# A minibinder against a fungal CFEM domain

Target sequence: MHITLNLAAALSLLATLSFAQTYQECTATVARSDDCAAVINANACYNKFRWNAQTLTCIDGTDNVAKQKKVCACCSCVGKVMCDWATKQKFC

Starting binder sequence: SEEEERRRDEAKARRLLEFIDRMERRHGVDKELLRPIIEALERIARGDREVDVDEDLIEFLAANIKAILLRIEGIPEEEYERLKRALQ

Structure prediction before any mutation:
């Protein structure tokens, strides 16, 4: 009996599994951090810009890289839409 | 249909408002922590056409309620299950 795995198929499966974007869960520790507290409380601003490029102005930070890091760390506490936006914008 | 989806979203907004009232009554949660969310939910619940209610907005508001409550010690775990059920 011959059980043969195509090496290319195996590598393709591993590569596919390796590329999924995940975001940390919004645990109590994440939600209570100073960085995420401000992100959680900016709901009116997110509603104003509705996830366009200007939505990053809702995030407190010294520059865009600092703001993007907060989005990547905290988006699950705002909701799936924020994490999807961060993925689409390639912040993470 | 579009009208059925709107009625469903309005009902979800009302259930989330009821959940928030419960958090104040049962657990002493200060509603000012949730004021912007309450205002958005009230506009949705009354059918305000200026609010662009899409499939993600209700989930966004509910996730933010949860995150704010997670910052408050003493909220029983069963309340997070009630929050999840309000979205159904």
């Amino acid at each position: 009996m011959h059980i043969t795995l195509n090496l290319a198929a195996a590598l393709s499966l591993l590569a596919t599994l390796s590329f999924a974007q995940t975001y940390q869960e919004c645990t109590a520790t994440v939600a209570r951090s100073d960085d995420c507290a401000a992100v959680i409380n900016a709901n009116a601003c997110y509603n104003k810009f509705r996830w366009n490029a200007q939505t990053l102005t809702c995030i407190d930070g010294t520059d865009n890289v600092a703001k993007q890091k907060k989005v990547c760390a905290c988006c699950s506490c705002v909701g799936k839409v924020m994490c999807d936006w961060a993925t689409k914008q390639k912040f993470c | 249909s579009e009208e059925e989806e709107r009625r469903r979203d309005e009902a979800k907004a009302r259930r989330l408002l009821e959940f928030i009232d419960r958090m104040e009554r049962r657990h002493g949660v200060d509603k000012e922590l949730l004021r912007p969310i309450i205002e958005a939910l009230e506009r949705i619940a009354r059918g305000d056409r200026e609010v662009d209610v899409d499939e993600d907005l209700i989930e966004f508001l509910a996730a933010n309620i949860k995150a704010i409550l997670l910052r408050i010690e003493g909220i029983p775990e069963e309340e997070y299950e009630r929050l999840k059920r309000a979205l159904q």

The target was an extracellular membrane protein from Pleosporineae that contains a CFEM domain; the sequence may cover only that domain. The site was mostly helical, with nonpolar side chains such as I40, V78 and V81 lying among polar ones such as R32, N43 and R50.

The 88-residue binder met it mainly through helix 3. Binder F60 lay against target N43, Y46, W51, V78 and V81, and binder N64 hydrogen-bonded to target N43. Further along, binder A67 and I68 rested on target I40, while binder L70 and R71 met the stretch around target R32. In the loop before the helix, binder D54 formed a salt bridge with target R50.

All structures and changes in binding described here came from a computational model that scored predicted interfaces, and none was measured. Each step mutated the best design so far and was compared with it.

## Helix 3 and the segments before it

Step 1 combined I37V + D56E + N64D + L70K. Binder I37 and D56 had only grazed target N43 and V81, respectively. Binder N64 had hydrogen-bonded to target N43, and binder L70 had packed on target C26, with its backbone bonded to target R32. The variant ranked worse and was dropped. It had no reliable pose, so no new contacts could be read. Putting charges at two contact positions may have been costly, but no single mutation could be blamed.

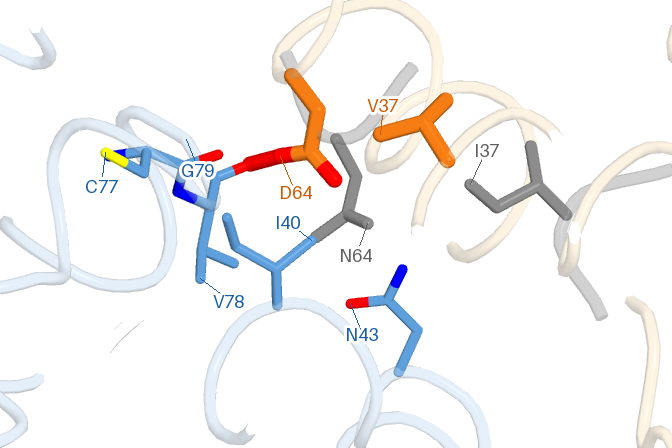
N64D and I37V near target I40, N43 and V78, with old side chains in gray, new ones in orange and target residues in blue. Here and below, any dashes link polar atoms that lie close in one sampled model; some don't hold up in repeat predictions, and the text doesn't count them.

In step 2, D52E lengthened an acidic loop residue of the binder that had brushed target R50. Predicted binding was weaker, and the starting design was retained. The model could not place the variant with confidence, and so faint an original contact did not explain the loss.

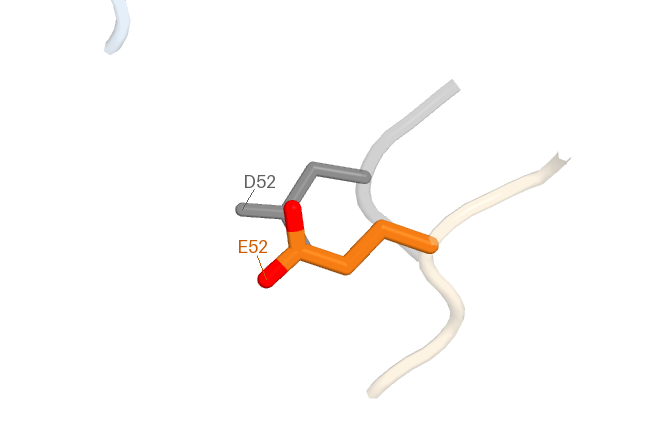
D52E, with no target residue close enough to be drawn.

## The C-terminal end of helix 3

Step 3 tested R71S. The binder's arginine had hydrogen-bonded to the backbone of target A31 and lain along target A31 and R32. The mutant was inferior by the score and was set aside, its pose uncertain. Serine was probably too short to reach that backbone or cover the same surface.

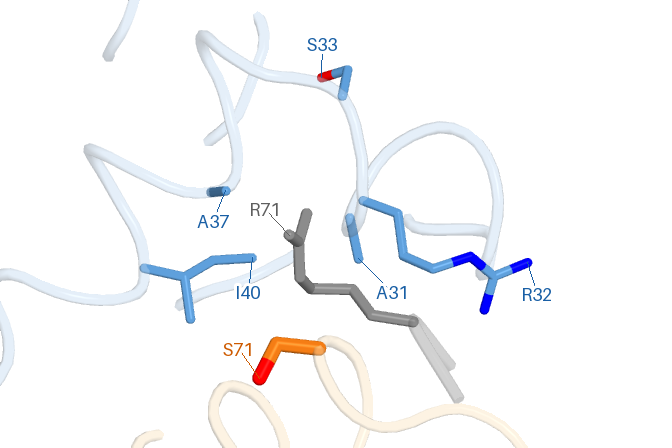
R71S beside target A31, R32, S33 and A37.

Step 4, L70S, replaced the binder leucine that sat on target C26 and bonded through its backbone to target R32. This design ranked worse and was not kept. No dependable complex emerged. Serine could in principle keep a backbone bond, so the likelier cost was the leucine's nonpolar packing.

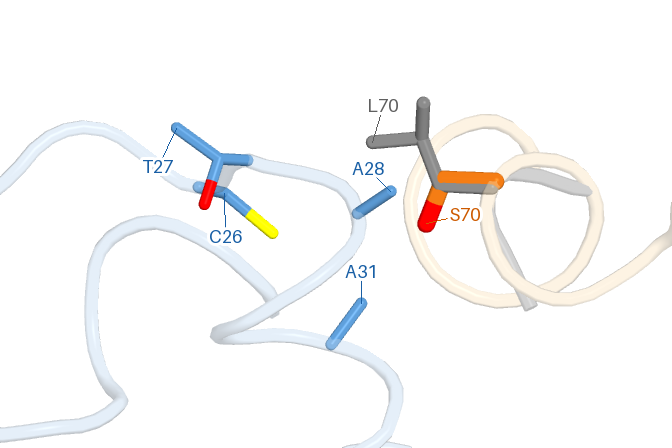
L70S overlaid on the earlier design's pose, near target C26, A28 and A31.

Step 5 introduced A67K where the binder's methyl group had nestled against target I40 and C77. Predicted binding weakened, leaving the starting design in place. The pose was unresolved, but a long, charged side chain plausibly had neither room nor a polar partner in this tight spot.

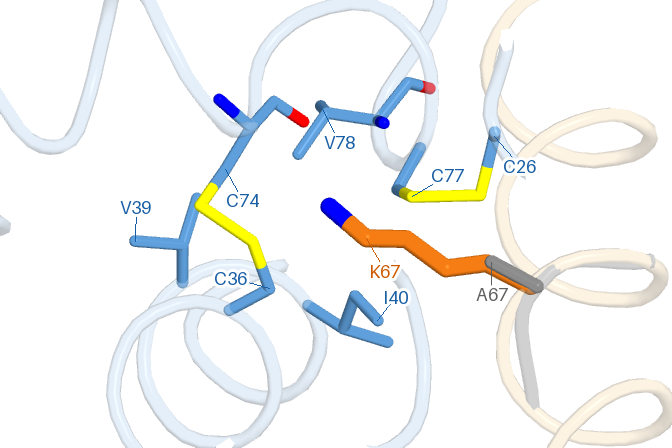
A67K overlaid on the earlier design's pose, among target C26, I40, C77 and V78.

## Along helix 3 and into the next loop

Binder A63, at the margin of target C77, V78 and G79, was mutated in step 6 as A63W. The result was inferior by the score and was discarded. With no trustworthy pose to inspect, a reasonable guess was that the indole ring needed more space than the gap offered.

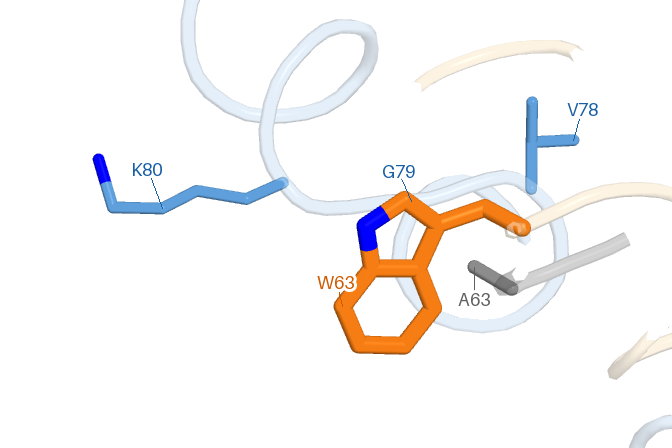
A63W next to target V78, G79 and K80.

Step 7 made D56I, at a binder position in light contact with target V81. It ranked worse and was not carried forward. The variant found no settled placement. Isoleucine might seem a natural neighbor for valine, and the contacts did not show why it fared poorly.

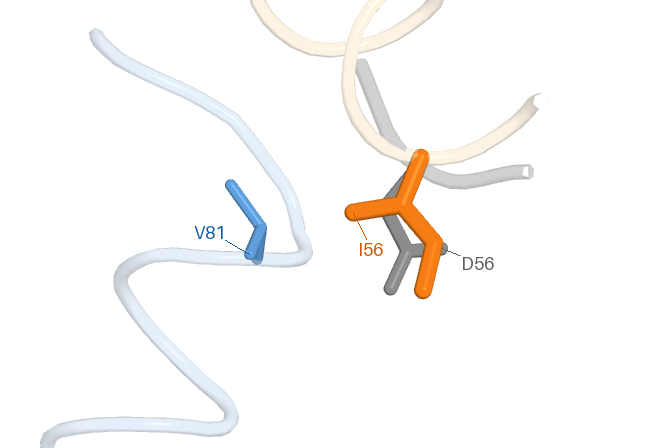
D56I beside target V81.

In step 8, R71D reversed the charge of the binder residue that had gripped the target's A31 backbone and packed on A31 and R32. Weaker predicted binding ruled it out, and its pose was indeterminate. Aspartate is short and cannot ordinarily donate a hydrogen bond to a carbonyl, which probably outweighed any attraction to target R32.

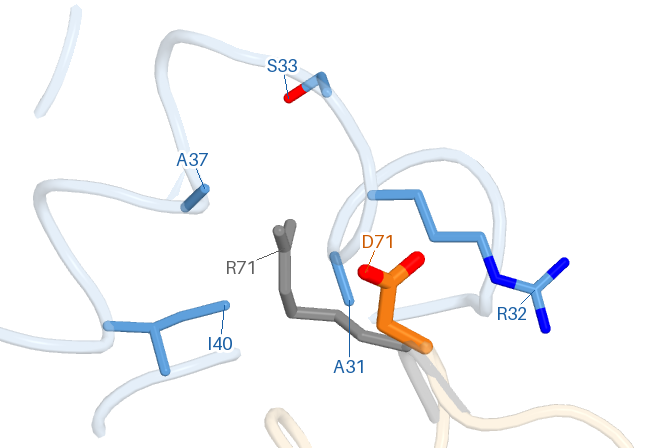
R71D overlaid on the earlier design's pose, near target A31, R32 and A37.

Step 9 brought together P36M + L57I + F60Q + R71W. Binder P36 had made no steady contact, and binder L57 had skimmed target N47 and R50. Binder F60 had filled the patch around target Y46, W51 and V81, while binder R71 had held target A31 and R32. The combination ranked worse and was abandoned, again without a credible pose. Given the earlier mutations at 71, losing the arginine was a plausible cause, though the four effects could not be separated.

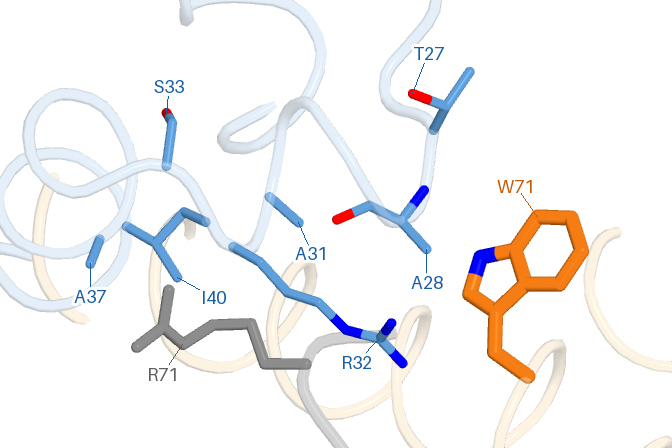
R71W overlaid on the earlier design's pose, with target A28, A31, R32 and I40.

Step 10, R71K, kept the positive charge at the binder position that bonded to the target's A31 backbone. By the score it was inferior, so arginine stayed. The model gave no firm pose. Charge alone was apparently insufficient; arginine's extra reach and flat guanidinium group, with its several hydrogen-bond donors, may have mattered.

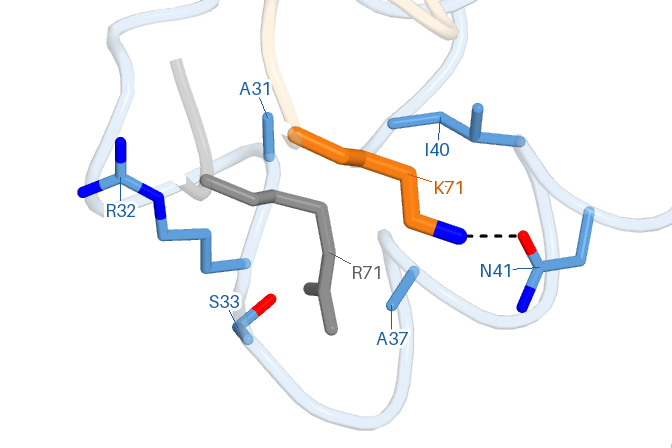
R71K near target A31, R32, S33 and N41.

Step 11 applied E73G to the loop after helix 3, where the binder's glutamate had just reached target R32. Predicted binding was weaker, and the starting design remained the best design so far. The placement was again unclear. Glycine may have loosened the loop or removed a useful attraction to the target's arginine.

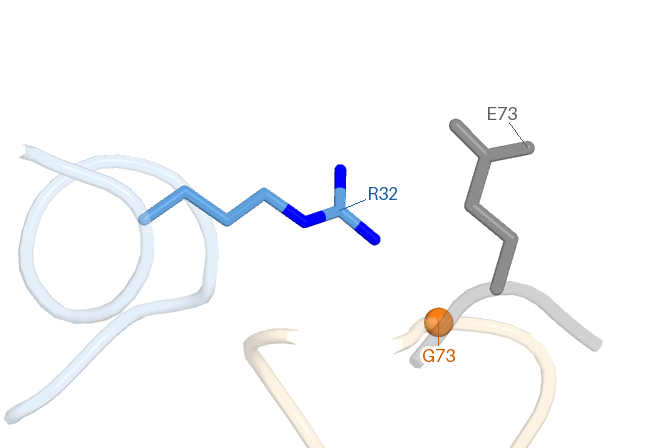
E73G beside target R32.

## Helix 2 and the middle of helix 3

Step 12 combined I37N + A63S + N64L + E79D. Binder I37 had grazed target N43, binder A63 had skirted target C77, V78 and G79, and binder N64 had both packed on and hydrogen-bonded to target N43. Binder E79, in helix 4, had had no steady partner. The variant ranked better and became the best design so far, with all four mutations carried forward.

Binder N37 now supplied the hydrogen bond to target N43, and binder L64 packed on target N43 and V78. Binder S63 kept the same faint contacts, and D79 still had no steady ones. Elsewhere, binder L70 gained target A28, while the salt bridge from binder D54 to target R50 disappeared. Moving the polar bond to helix 2 may have let position 64 cover nonpolar surface, but no mutation was tested alone.

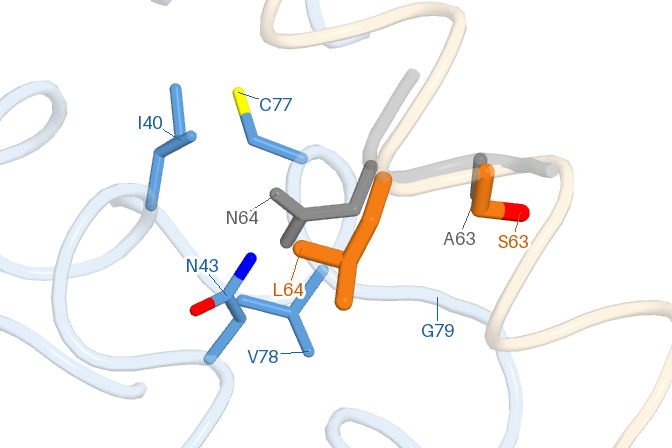
N64L and A63S facing target I40, N43, C77 and V78.

## The face toward target C26, R32 and I40

Step 13 tried L33V + D56N + L70A + R71F. Binder L33 and D56 had lightly touched target N43 and V81, respectively. Binder L70 had covered target C26 and A28, and binder R71 had lain across target A31, R32 and A37, bonded to the A31 backbone. Predicted binding was far weaker, and the set was rejected. No convincing pose remained. The mutations at 70 and 71 were the likeliest causes, since both positions had been sensitive on their own.

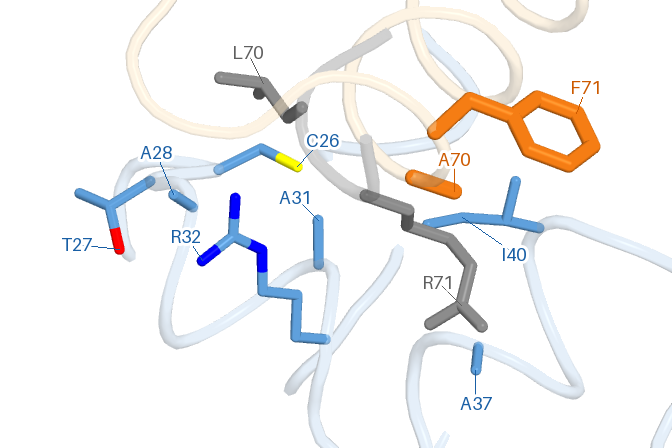
R71F and L70A overlaid on the earlier design's pose, near target C26, A28, A31 and R32.

Step 14 grouped N37D + A67F + I68V + R71E. Binder N37 had bonded to target N43, binder A67 and I68 had packed on target I40 (A67 on C77 too), and binder R71 had held the target's A31 backbone. This variant ranked far worse and was dropped, with no reliable placement. Crowding at 67 and the loss of arginine at 71 would fit earlier steps, though the individual costs were unknown.

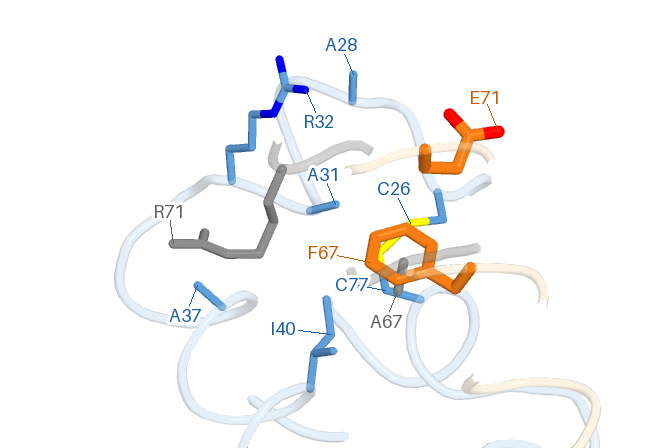
A67F and R71E near target A31, R32, I40 and C77.

In step 15, L70Y put an aromatic ring where the binder's leucine had packed on target C26 and A28. It was far inferior by the score and was not adopted. Its pose could not be established. With serine also disfavored here, the patch seemed to suit leucine's particular size and nonpolar shape.

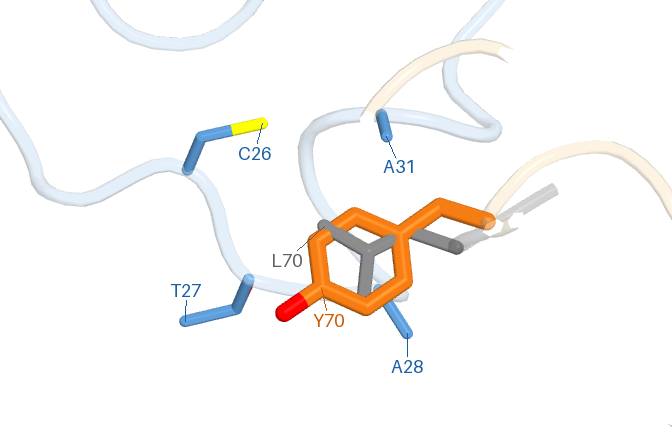
L70Y beside target C26, T27, A28 and A31.

Step 16 tested A67I at the binder's contact with target I40 and C77. Predicted binding was much weaker, so the step 12 design stood. The complex was again poorly defined. Isoleucine, unlike the earlier lysine, is uncharged, which suggested that bulk itself was the problem.

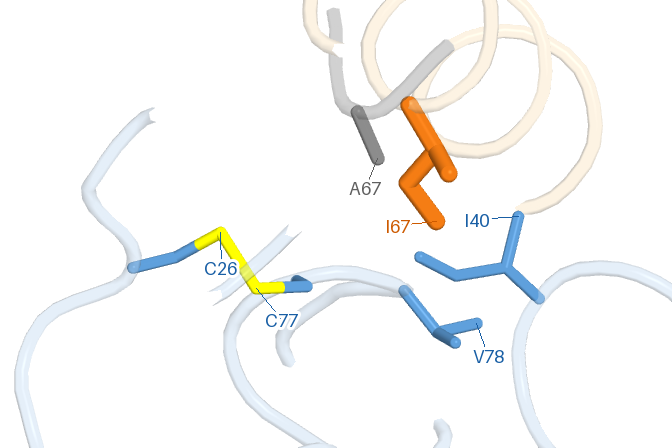
A67I among target C26, I40, C77 and V78.

## Binder positions 40 and 60

Step 17 made A40M in helix 2, where the binder's alanine had had no steady contact with the target. The design ranked far better, and the mutation was carried forward. Binder M40 touched target N47 only lightly, and binder E59 gained a hydrogen bond to the backbone of target K80. These modest contacts did not fully explain so large a gain. Methionine may have filled space between the binder's helices and the target, steadying the pose.

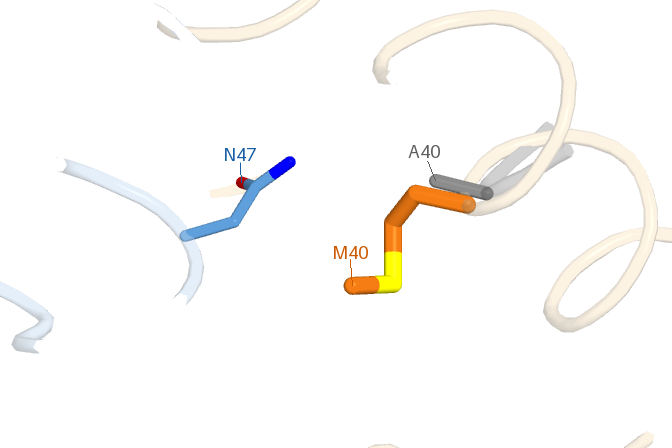
A40M beside target N47.

Step 18 tested F60Q alone. In the best design so far, the binder's phenylalanine had packed on target Y46, N47, W51, V78 and V81. The mutant was superior by the score and was kept. Binder Q60 hydrogen-bonded to target N47, R50 and W51 while still packing on W51 and V81, and binder L70 gained target A31.

The amide probably satisfied polar groups that a phenyl ring could only cover. F60Q had also been in the step 9 set, which ranked worse, but there it came with other mutations and in a different background.

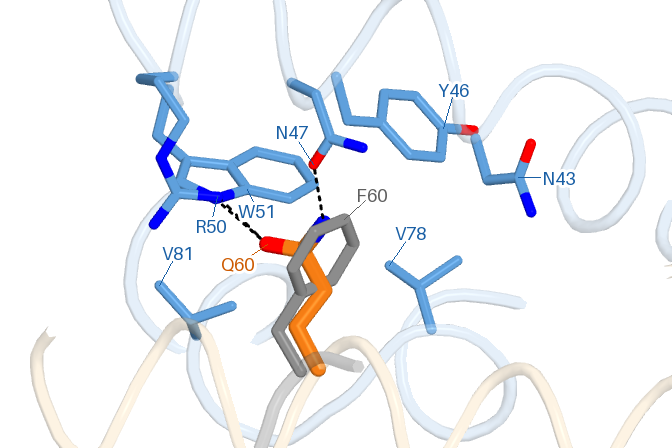
F60Q among target Y46, N47, R50, W51 and V81.

## The interface as a whole

The best design overall came from step 18 and carried I37N + A40M + F60Q + A63S + N64L + E79D. It ranked far better than the start, and its interface was predicted with confidence.

Final binder sequence: SEEEERRRDEAKARRLLEFIDRMERRHGVDKELLRPNIEMLERIARGDREVDVDEDLIEQLASLIKAILLRIEGIPEEDYERLKRALQ

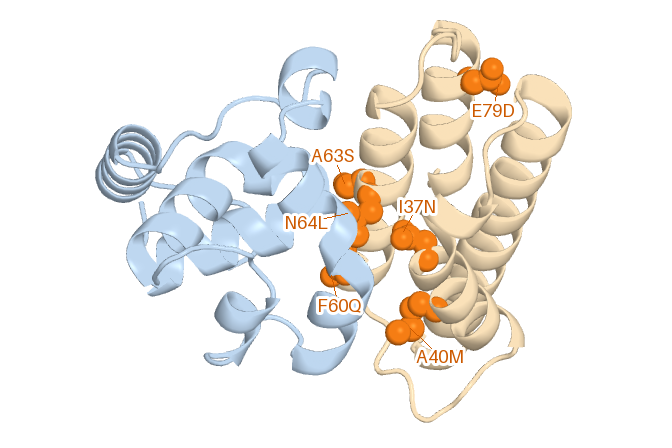
The whole final complex, with the target in pale blue, the binder in pale orange and side chains that differ from the start as orange spheres.

The predictions favored a close-fitting helix 3 with a nonpolar middle. Binder L64 covered target I40, N43 and V78, with binder I68 also on target I40. Binder position 67 suited a small alanine against target I40 and C77, and position 70 a leucine on target C26, A28 and A31.

Polar contacts flanked this core. At one end, binder R71 bonded to the backbone of target A31 and R32, and binder E73 formed a salt bridge with target R32. At the other, glutamine was preferred to phenylalanine at binder position 60, facing target N47, R50 and W51, while binder E59 bonded to the target's K80 backbone and binder D56 packed on target V81.

Helix 2 added support. Binder M40, from the single mutation with the largest predicted gain, ended up packed on target N47. Binder P36 rested on target N43 and A44, and binder N37 bonded to target N43, although N37 and L64 were favored only as part of a group.

The predictions argued against bulky side chains at binder positions 63 and 67, serine or tyrosine at 70, isoleucine at 56, glutamate at 52, glycine at 73, and every tested replacement of R71, even lysine. They favored snug nonpolar packing around target I40 and C26, with hydrogen-bonding side chains long enough to reach the polar groups on either side.